# Reshaping an antibody interface with Q58102

Our starting design was an antibody Fv that sat against the protein Q58102 (its UniProt accession), with heavy-chain CDR3 in a largely basic patch and light-chain CDR1 against target loops and a helix.

Target: LMDVHVLFSGGKDSSLSAVILKKLGYNPHLITINFGVIPSYKLAEETAKILGFKHKVITLDRKIVEKAADMIIEHKYPGPAIQYVHKTVLEILADEYSILADGTRRDDRVPKLSYSEIQSLEMRKNIQYITPLMGFGYKTLRHLASEFFILEEIKSGTKLSSDYEAEIRHILKERGESPEKYFPEHKQTRVVGLKKEI

Starting design: VH: EVQLVESGGGLVKPGGSLRLSCAASGFTFSDYYMSWVRQTPEKRLEWVAYISSSGSTIYFPDSVQGRFTISRDNAKNSLYLQMNSLRAEDTAVYYCAREPWYDSEYFDYWGQGTTVTVSS VL: DIVMTQTPLSLSVTPGQPASISCKSSQSLLHYEGKTYLNWYLQKPGQSPQLLIYEVSNRFSGVPDRFSGSGSGTDFTLKISRVEAEDVGVYYCMQSIQWPYTFGGGTKVEIK

A model of the two together, with the target as the first chain:
Amino acid sequence: LMDVHVLFSGGKDSSLSAVILKKLGYNPHLITINFGVIPSYKLAEETAKILGFKHKVITLDRKIVEKAADMIIEHKYPGPAIQYVHKTVLEILADEYSILADGTRRDDRVPKLSYSEIQSLEMRKNIQYITPLMGFGYKTLRHLASEFFILEEIKSGTKLSSDYEAEIRHILKERGESPEKYFPEHKQTRVVGLKKEI
Amino acid sequence: EVQLVESGGGLVKPGGSLRLSCAASGFTFSDYYMSWVRQTPEKRLEWVAYISSSGSTIYFPDSVQGRFTISRDNAKNSLYLQMNSLRAEDTAVYYCAREPWYDSEYFDYWGQGTTVTVSS
Amino acid sequence: DIVMTQTPLSLSVTPGQPASISCKSSQSLLHYEGKTYLNWYLQKPGQSPQLLIYEVSNRFSGVPDRFSGSGSGTDFTLKISRVEAEDVGVYYCMQSIQWPYTFGGGTKVEIK
């Protein structure tokens, strides 16, 4: 079986990607990225145990999210910064792993690589980059998630989260900024249980 | 057919309490987030309580925080709003409203409402 | 809290003519993932509110195609291409980008 390394936040989309890859015959290894700012990975560790997949936290250089914070302060909008972090993470992981995946959806805007960016990453690094949810619309993803998962909603700014936002929010606070100025207190979804064996 | 039926409204004096209920049918209640939304006599709409599908996550606006509690019983397909320390400004029609749980942040179905009047 | 401002407060329309309702938010409703969290509801006389449009421009099931939504950032518009008698009521916009969810003050649409 081919090993696949899945960027994993513990949310519904990265969890569903891992499940789909398992059903397709891959051996998923979940990776949560941390930048050494705060231990934002703990909820993702809990979800990985629930799903029954191997899980690893990889700590990358804090300078990556420091630059992301610089971009947000300069441009007053977090999208380009989130995109920069995601691309940088993929570039770094591509040096170590030959098959990478994440929870990117058809209808996502950021973070999301364009077709030409995917081709470039794959060619330059000699890897495969798999986005299992790209072929599905909202109704199908909702159906699949409801077959497998029990979900909980949390506020994006009130608990540690395993996406890039939590550590960037922390850096903004250290700099005397108010993270709420750039990041709304929006819902975030966590997988807290399974309805069905994987 | 989706149905949401509120009950428990009435006349109450300031400082009093009321418990509202919402009976749900025609859908898998435990798959949905629920809210209470009230409409003042001036026809303004105000969201006043949110509860997640499992009941583990609950939010209130500042205007009712500490006075209202929200709960649900998924086995009975029922949503509740306990309102304490009622004030004149809590006078409104109270609706229960359903929010789809997956990537949806809107109220797709509303009940018919129950009227709460707070006056001396 | 995000303040939602609707104009006009009321609108009197000849049947078959278009109507346009504006909704402005005190801050952007665009999330960096790409979704814009602006919804429209209609409350017909004697009824509870009902969903009309979600995420700026998506008509909810059963909503006629004469209703359309548009806008971005902080400025949004609901249009009715040809107003019919059944379209009478109060229209509300709502933001759901963050708690507390907040509504516009409403626009009453009447037939002349």
């Amino acid at each position: 079986l081919m090993d696949v390394h899945v960027l994993f936040s513990g949310g519904k989309d990265s969890s569903l990607s891992a499940v789909i890859l398992k059903k397709l015959g891959y051996n998923p290894h979940l990776i949560t990225i941390n930048f050494g700012v705060i231990p934002s990975y703990k909820l993702a560790e809990e979800t990985a145990k629930i799903l029954g997949f191997k899980h690893k936290v990889i700590t990358l250089d804090r300078k990556i999210v420091e630059k992301a914070a610089d971009m947000i302060i300069e441009h007053k909008y977090p999208g380009p910064a989130i995109q920069y972090v995601h691309k940088t993470v993929l570039e770094i992981l591509a040096d170590e792993y030959s098959i990478l995946a994440d929870g990117t959806r058809r209808d996502d805007r950021v973070p999301k690589l364009s077709y030409s960016e995917i081709q470039s990453l794959e060619m330059r690094k000699n890897i495969q980059y798999i986005t299992p949810l790209m072929g599905f619309g909202y109704k199908t993803l909702r159906h699949l998630a409801s077959e497998f998962f029990i979900l909980e909603e949390i506020k994006s700014g009130t608990k540690l989260s395993s996406d890039y936002e939590a550590e960037i929010r922390h850096i903004l606070k250290e700099r005397g900024e108010s993270p709420e100025k750039y990041f709304p207190e929006h819902k975030q979804t966590r997988v807290v249980g399974l309805k069905k064996e994987i | 057919e989706v149905q949401l039926v509120e009950s428990g409204g009435g006349l109450v004096k300031p400082g009093g309490s009321l418990r509202l209920s919402c009976a749900a049918s025609g859908f898998t209640f435990s798959d949905y987030y629920m809210s209470w939304v009230r409409q003042t006599p001036e026809k303004r709409l105000e969201w006043v309580a949110y509860i997640s599908s499992s009941g583990s996550t609950i939010y209130f606006p500042d205007s009712v925080q500490g006075r209202f509690t929200i709960s649900r019983d998924n086995a009975k397909n029922s949503l509740y709003l306990q309102m304490n320390s009622l004030r004149a400004e809590d006078t409104a029609v109270y609706y229960c409203a359903r929010e789809p749980w997956y990537d949806s942040e809107y109220f797709d179905y509303w009940g018919q409402g129950t009227t709460v009047t707070v006056s001396s | 809290d995000i303040v939602m401002t609707q104009t006009p407060l009321s609108l009197s329309v000849t049947p078959g003519q278009p109507a346009s309702i504006s909704c402005k938010s005190s801050q952007s409703l665009l999330h960096y993932e790409g979704k814009t969290y602006l919804n429209w509801y209609l409350q017909k006389p004697g009824q509870s509110p009902q969903l009309l449009i979600y995420e700026v421009s998506n008509r909810f099931s059963g909503v006629p195609d004469r209703f359309s939504g548009s806008g971005s950032g902080t400025d949004f518009t609901l249009k009715i291409s040809r107003v019919e008698a059944e379209d009478v009521g109060v229209y509300y916009c709502m933001q759901s980008i963050q708690w507390p969810y907040t509504f516009g003050g409403g626009t009453k649409v009447e037939i002349k």

With each chain numbered sequentially, heavy-chain W101 and Y102 lay against the target helix around A145, while light-chain Y32 nestled among target Y77, P78, I82 and F183. We inferred each mutation's effect from how a model scored the predicted interface, so structures and outcomes alike were computed, not measured. Each variant was built on and compared with the best design so far, the template.

## 1. Heavy-chain D31E/S52T

Heavy-chain D31 formed a salt bridge with target K195, while S52 had no steady partner. The variant ranked worse. It could not be placed reliably, leaving no contacts to explain why.

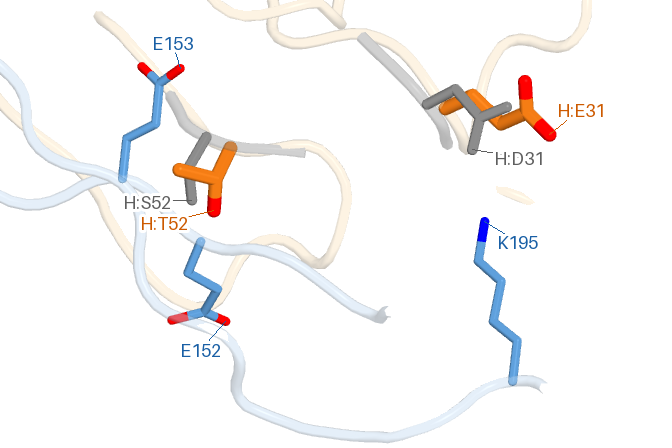
Heavy-chain D31E/S52T near target E152, E153 and K195, with old side chains gray, new ones orange and target residues blue. These views use one predicted model apiece and draw its polar contacts as dashes; some don't hold up in repeat predictions, and the text doesn't count them.

## 2. Heavy-chain S104D, light-chain W99L

The serine hydrogen-bonded to target Y138, and the tryptophan rested on target K155 and K187. Predicted affinity held about level, so the template stayed. Leucine kept both lysine contacts, suggesting that a large ring was unnecessary. The aspartate only grazed Y138, and heavy-chain W101 lost its packing.

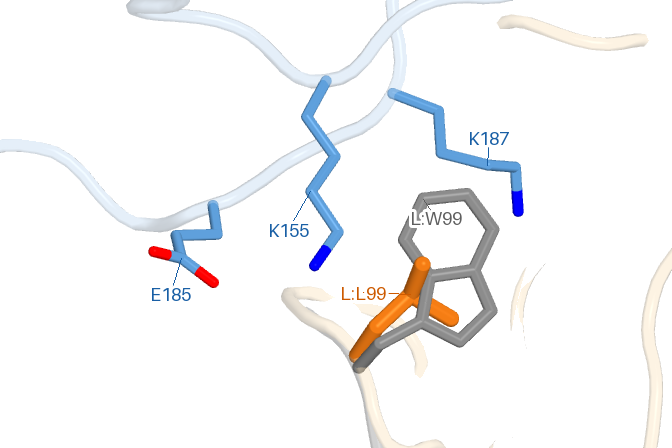
Light-chain W99L with target K155, E185 and K187.

## 3. Heavy-chain S53T, light-chain E33Q/W99L

Heavy-chain S53 brushed target L151; light-chain E33 made backbone hydrogen bonds with target R109 and V110, and W99 lay on the lysines. This variant ranked about the same and was set aside. Threonine hydrogen-bonded to target L151 and E152, leucine still met K187, and glutamine kept the R109 bond, which as a backbone contact needs no charge.

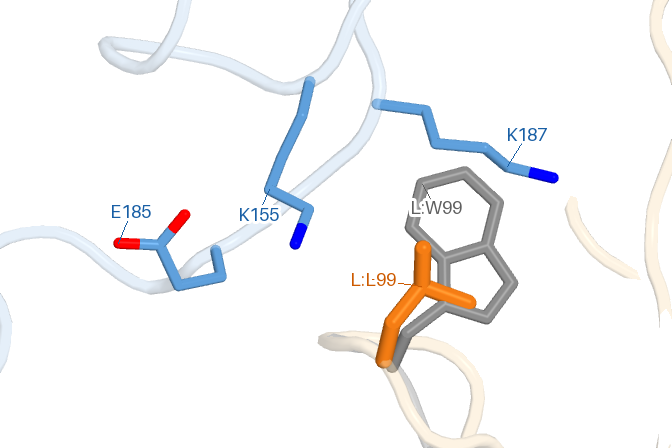
Light-chain W99L beside target K155, E185 and K187.

## 4. Heavy-chain Y102F, light-chain W99L

Here the same tryptophan mutation accompanied a change to heavy-chain Y102, which packed between target K12 and the A145 helix and hydrogen-bonded to target D13. The pair was predicted to weaken binding, and no dependable structure emerged. Since W99L had appeared in neutral variants, suspicion fell on Y102F, though it was not tested alone.

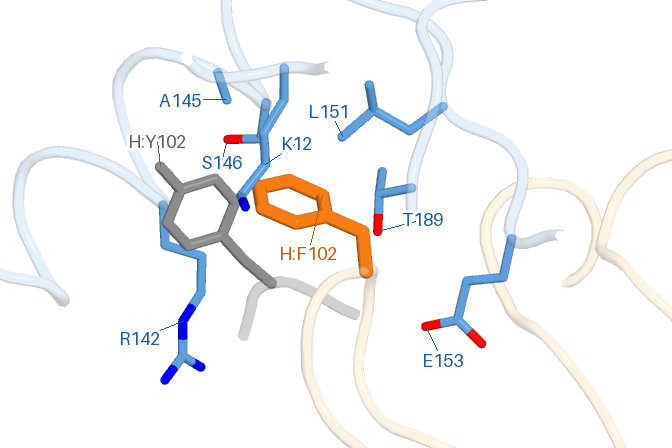
Heavy-chain Y102F among target residues including K12, R142 and A145.

## 5. Heavy-chain S104D

Next, the serine that bonded to target Y138 was changed alone. Predicted affinity rose slightly, and this became the template. Aspartate kept the hydrogen bond, packed against Y138 and formed a salt bridge with target R142, so charge pairing probably supplied the small gain.

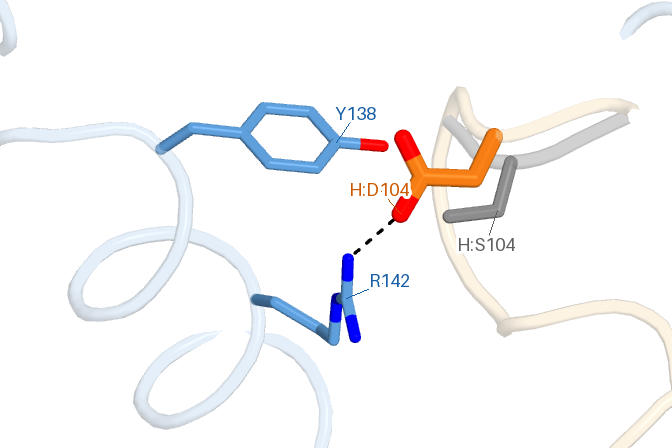
Heavy-chain S104D with target Y138 and R142.

## 6. Heavy-chain D104S, light-chain N58E

The aspartate held target Y138 and R142, whereas the asparagine had no lasting contact. The variant ranked far worse, with no trustworthy placement. Undoing a slight gain seemed too little to explain that, which implicated N58E, for reasons the contacts did not reveal.

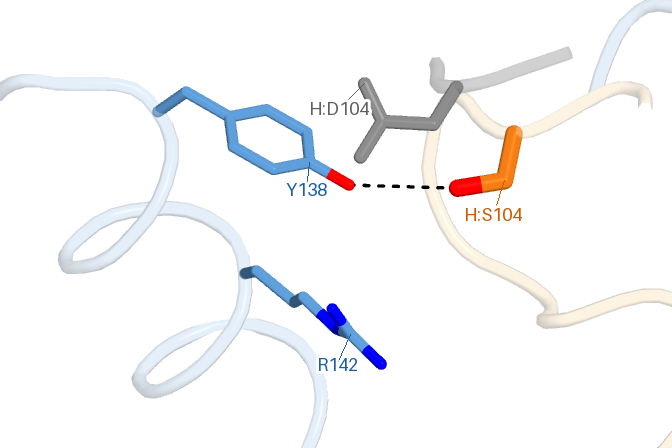
Heavy-chain D104S beside target Y138 and R142.

## 7. Heavy-chain D103E

Heavy-chain D103 made salt bridges with target K12 and R105, close to the like charge of target D13. Glutamate was superior by the score and was carried forward. Still near D13, it kept both bridges and packed against target K12 and Y138; its extra methylene probably gave a better fit. The gain came although heavy-chain Y102 lost its bond to D13, and heavy-chain D31 its salt bridge.

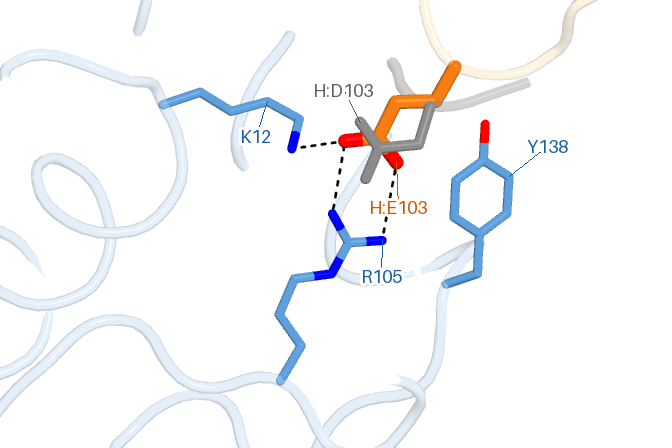
Heavy-chain D103E with target K12, R105 and Y138.

## 8. Heavy-chain S53T/D104P

In this template the serine had no stable partner, while the aspartate engaged target Y138 and R142. Predicted affinity fell sharply, and the binding geometry was uncertain. Proline removes the charge and constrains the backbone, making it the likelier cause, especially as S53T had appeared in a neutral variant.

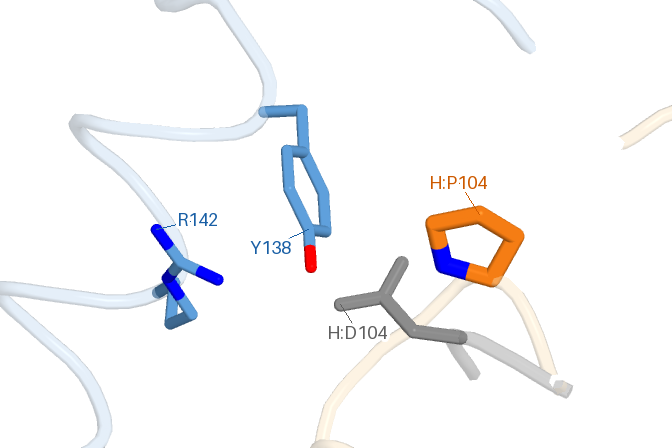
Heavy-chain D104P near target Y138 and R142.

## 9. Heavy-chain S52N/S54R

In heavy-chain CDR2, S52 skimmed target E153 and S54 touched nothing consistently. The pair ranked better and joined the template. Asparagine only brushed target E152 and E153, while arginine lay against target I150. Added packing and a positive charge near this acidic strand may have helped, but neither mutation was isolated.

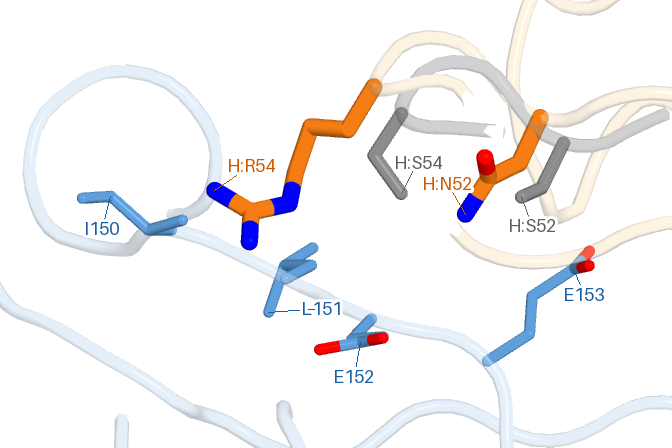
Heavy-chain S52N/S54R along target I150 to E153.

## 10. Heavy-chain N52S/R54S, light-chain K35N

The two heavy-chain residues lay along that strand, and light-chain K35 had no regular target contact. The result was far inferior by the score and could not be positioned with confidence. The drop seemed larger than the gain being undone, hinting that K35 mattered indirectly.

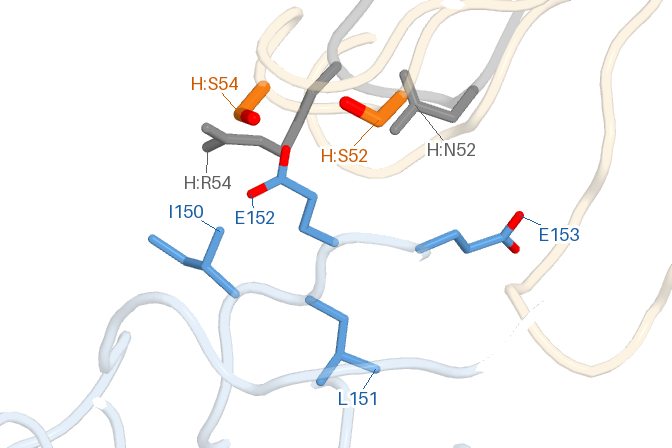
Heavy-chain N52S/R54S along target I150 to E153.

## 11. Heavy-chain Y102F/D104E, light-chain Q27K

By now the tyrosine rested on target K12 and T189, the aspartate held Y138 and R142, and the glutamine grazed target E180. Together the mutations were predicted to weaken binding. Phenylalanine packed along the target helix and lysine bonded to the E180 backbone, but glutamate missed the R142 salt bridge. That loss or the missing tyrosine hydroxyl may have contributed.

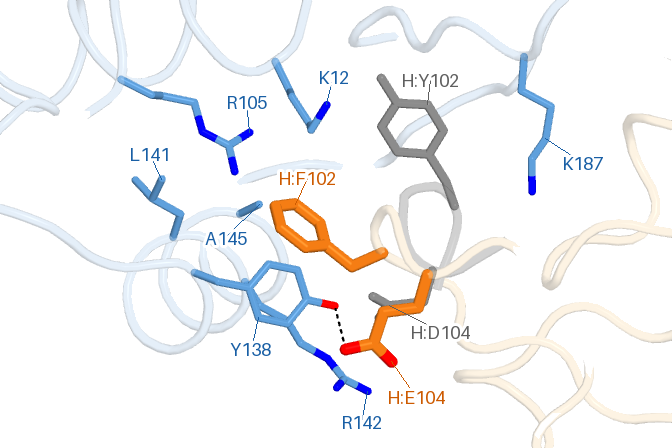
Heavy-chain Y102F/D104E among target residues including K12, Y138 and R142.

## 12. Heavy-chain Y59N, light-chain E33D

The tyrosine lightly touched target I154 and K155, and the glutamate bonded through its backbone to target R109. Predicted affinity fell. Asparagine gained a hydrogen bond to K155, but aspartate lost the backbone bond, and heavy-chain D104 lost its bridge to target R142. Perhaps the shorter acid unsettled the light-chain loop, though either mutation could have been responsible.

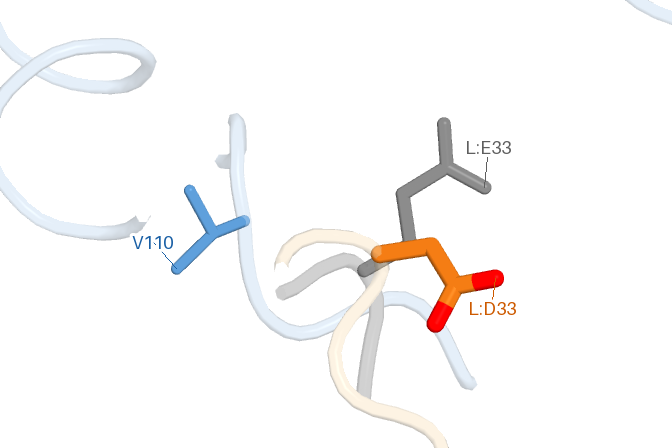
Light-chain E33D beside target V110.

## 13. Heavy-chain Y50W

This tyrosine hydrogen-bonded to target K187. The ranking hardly moved, and the template was retained. Tryptophan packed against target E153 and K187, apparently an even trade for the hydrogen bond.

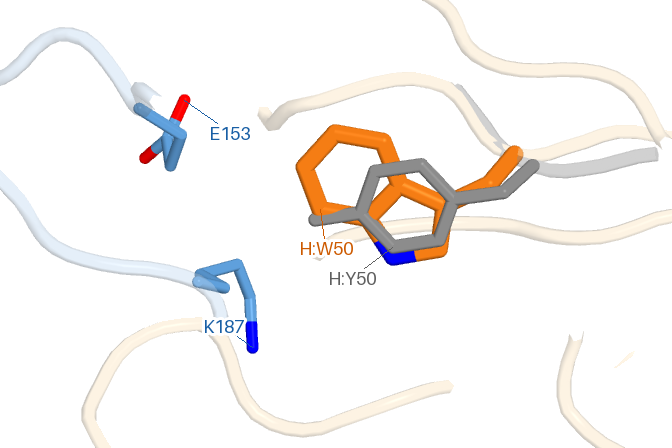
Heavy-chain Y50W with target E153 and K187.

## 14. Heavy-chain D104E, light-chain E33Q/K35R

Heavy-chain D104 held target Y138 and R142, light-chain E33 bonded to target R109, and light-chain K35 lacked a steady partner. Predicted affinity was essentially unchanged, so the template stood. This time glutamate kept the R142 bridge, glutamine kept the backbone bond, and arginine preserved the positive charge without settling on the target. Conserving that chemistry plausibly explained the tie.

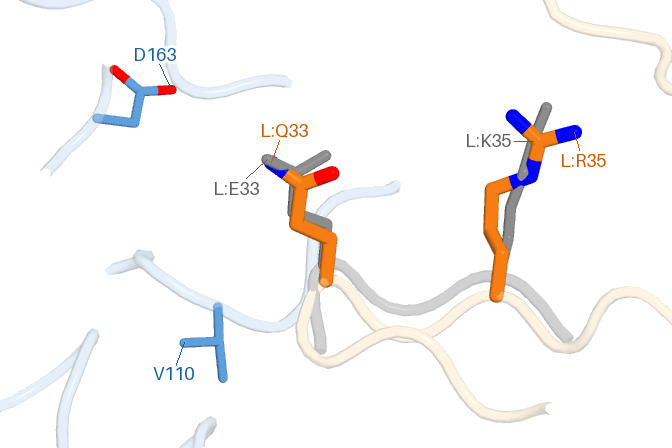
Light-chain E33Q/K35R near target V110 and D163.

## What this target wants

The best design came from variant 9 and carried heavy-chain S52N/S54R/D103E/S104D. It ranked far better than the start, with a moderately confident predicted interface.

Final design: VH: EVQLVESGGGLVKPGGSLRLSCAASGFTFSDYYMSWVRQTPEKRLEWVAYINSRGSTIYFPDSVQGRFTISRDNAKNSLYLQMNSLRAEDTAVYYCAREPWYEDEYFDYWGQGTTVTVSS VL: DIVMTQTPLSLSVTPGQPASISCKSSQSLLHYEGKTYLNWYLQKPGQSPQLLIYEVSNRFSGVPDRFSGSGSGTDFTLKISRVEAEDVGVYYCMQSIQWPYTFGGGTKVEIK

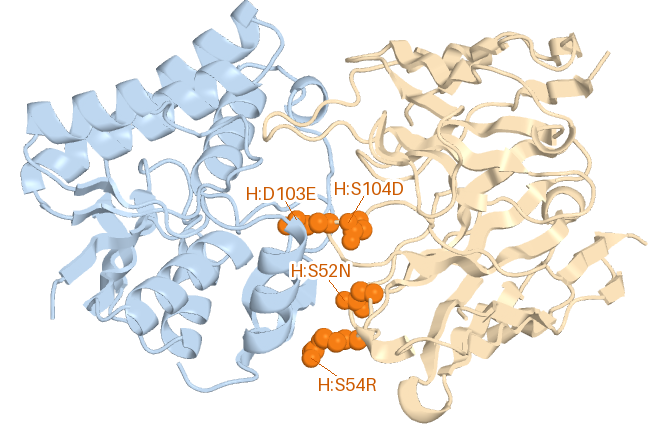
The final complex, with the target pale blue, the binder pale orange and mutated side chains as orange spheres.

The predictions favored an acidic heavy-chain CDR3: glutamate at 103 for target K12 and R105, aspartate at 104 for target Y138 and R142, and aromatic W101 and Y102 packed alongside. They also favored heavy-chain N52 and R54 together beside the target's I150 strand. Light-chain Y32 on the hydrophobic patch, light-chain Y37 at target H186 and heavy-chain E99 at target K187 also carried the modelled interface, though none was varied.

Heavy-chain 50 accepted either tyrosine or tryptophan, and light-chain 33 glutamate or glutamine. The predictions argued against proline at heavy-chain 104, phenylalanine at heavy-chain 102, and light-chain E33D, K35N and N58E, with the caution that each arrived alongside other mutations.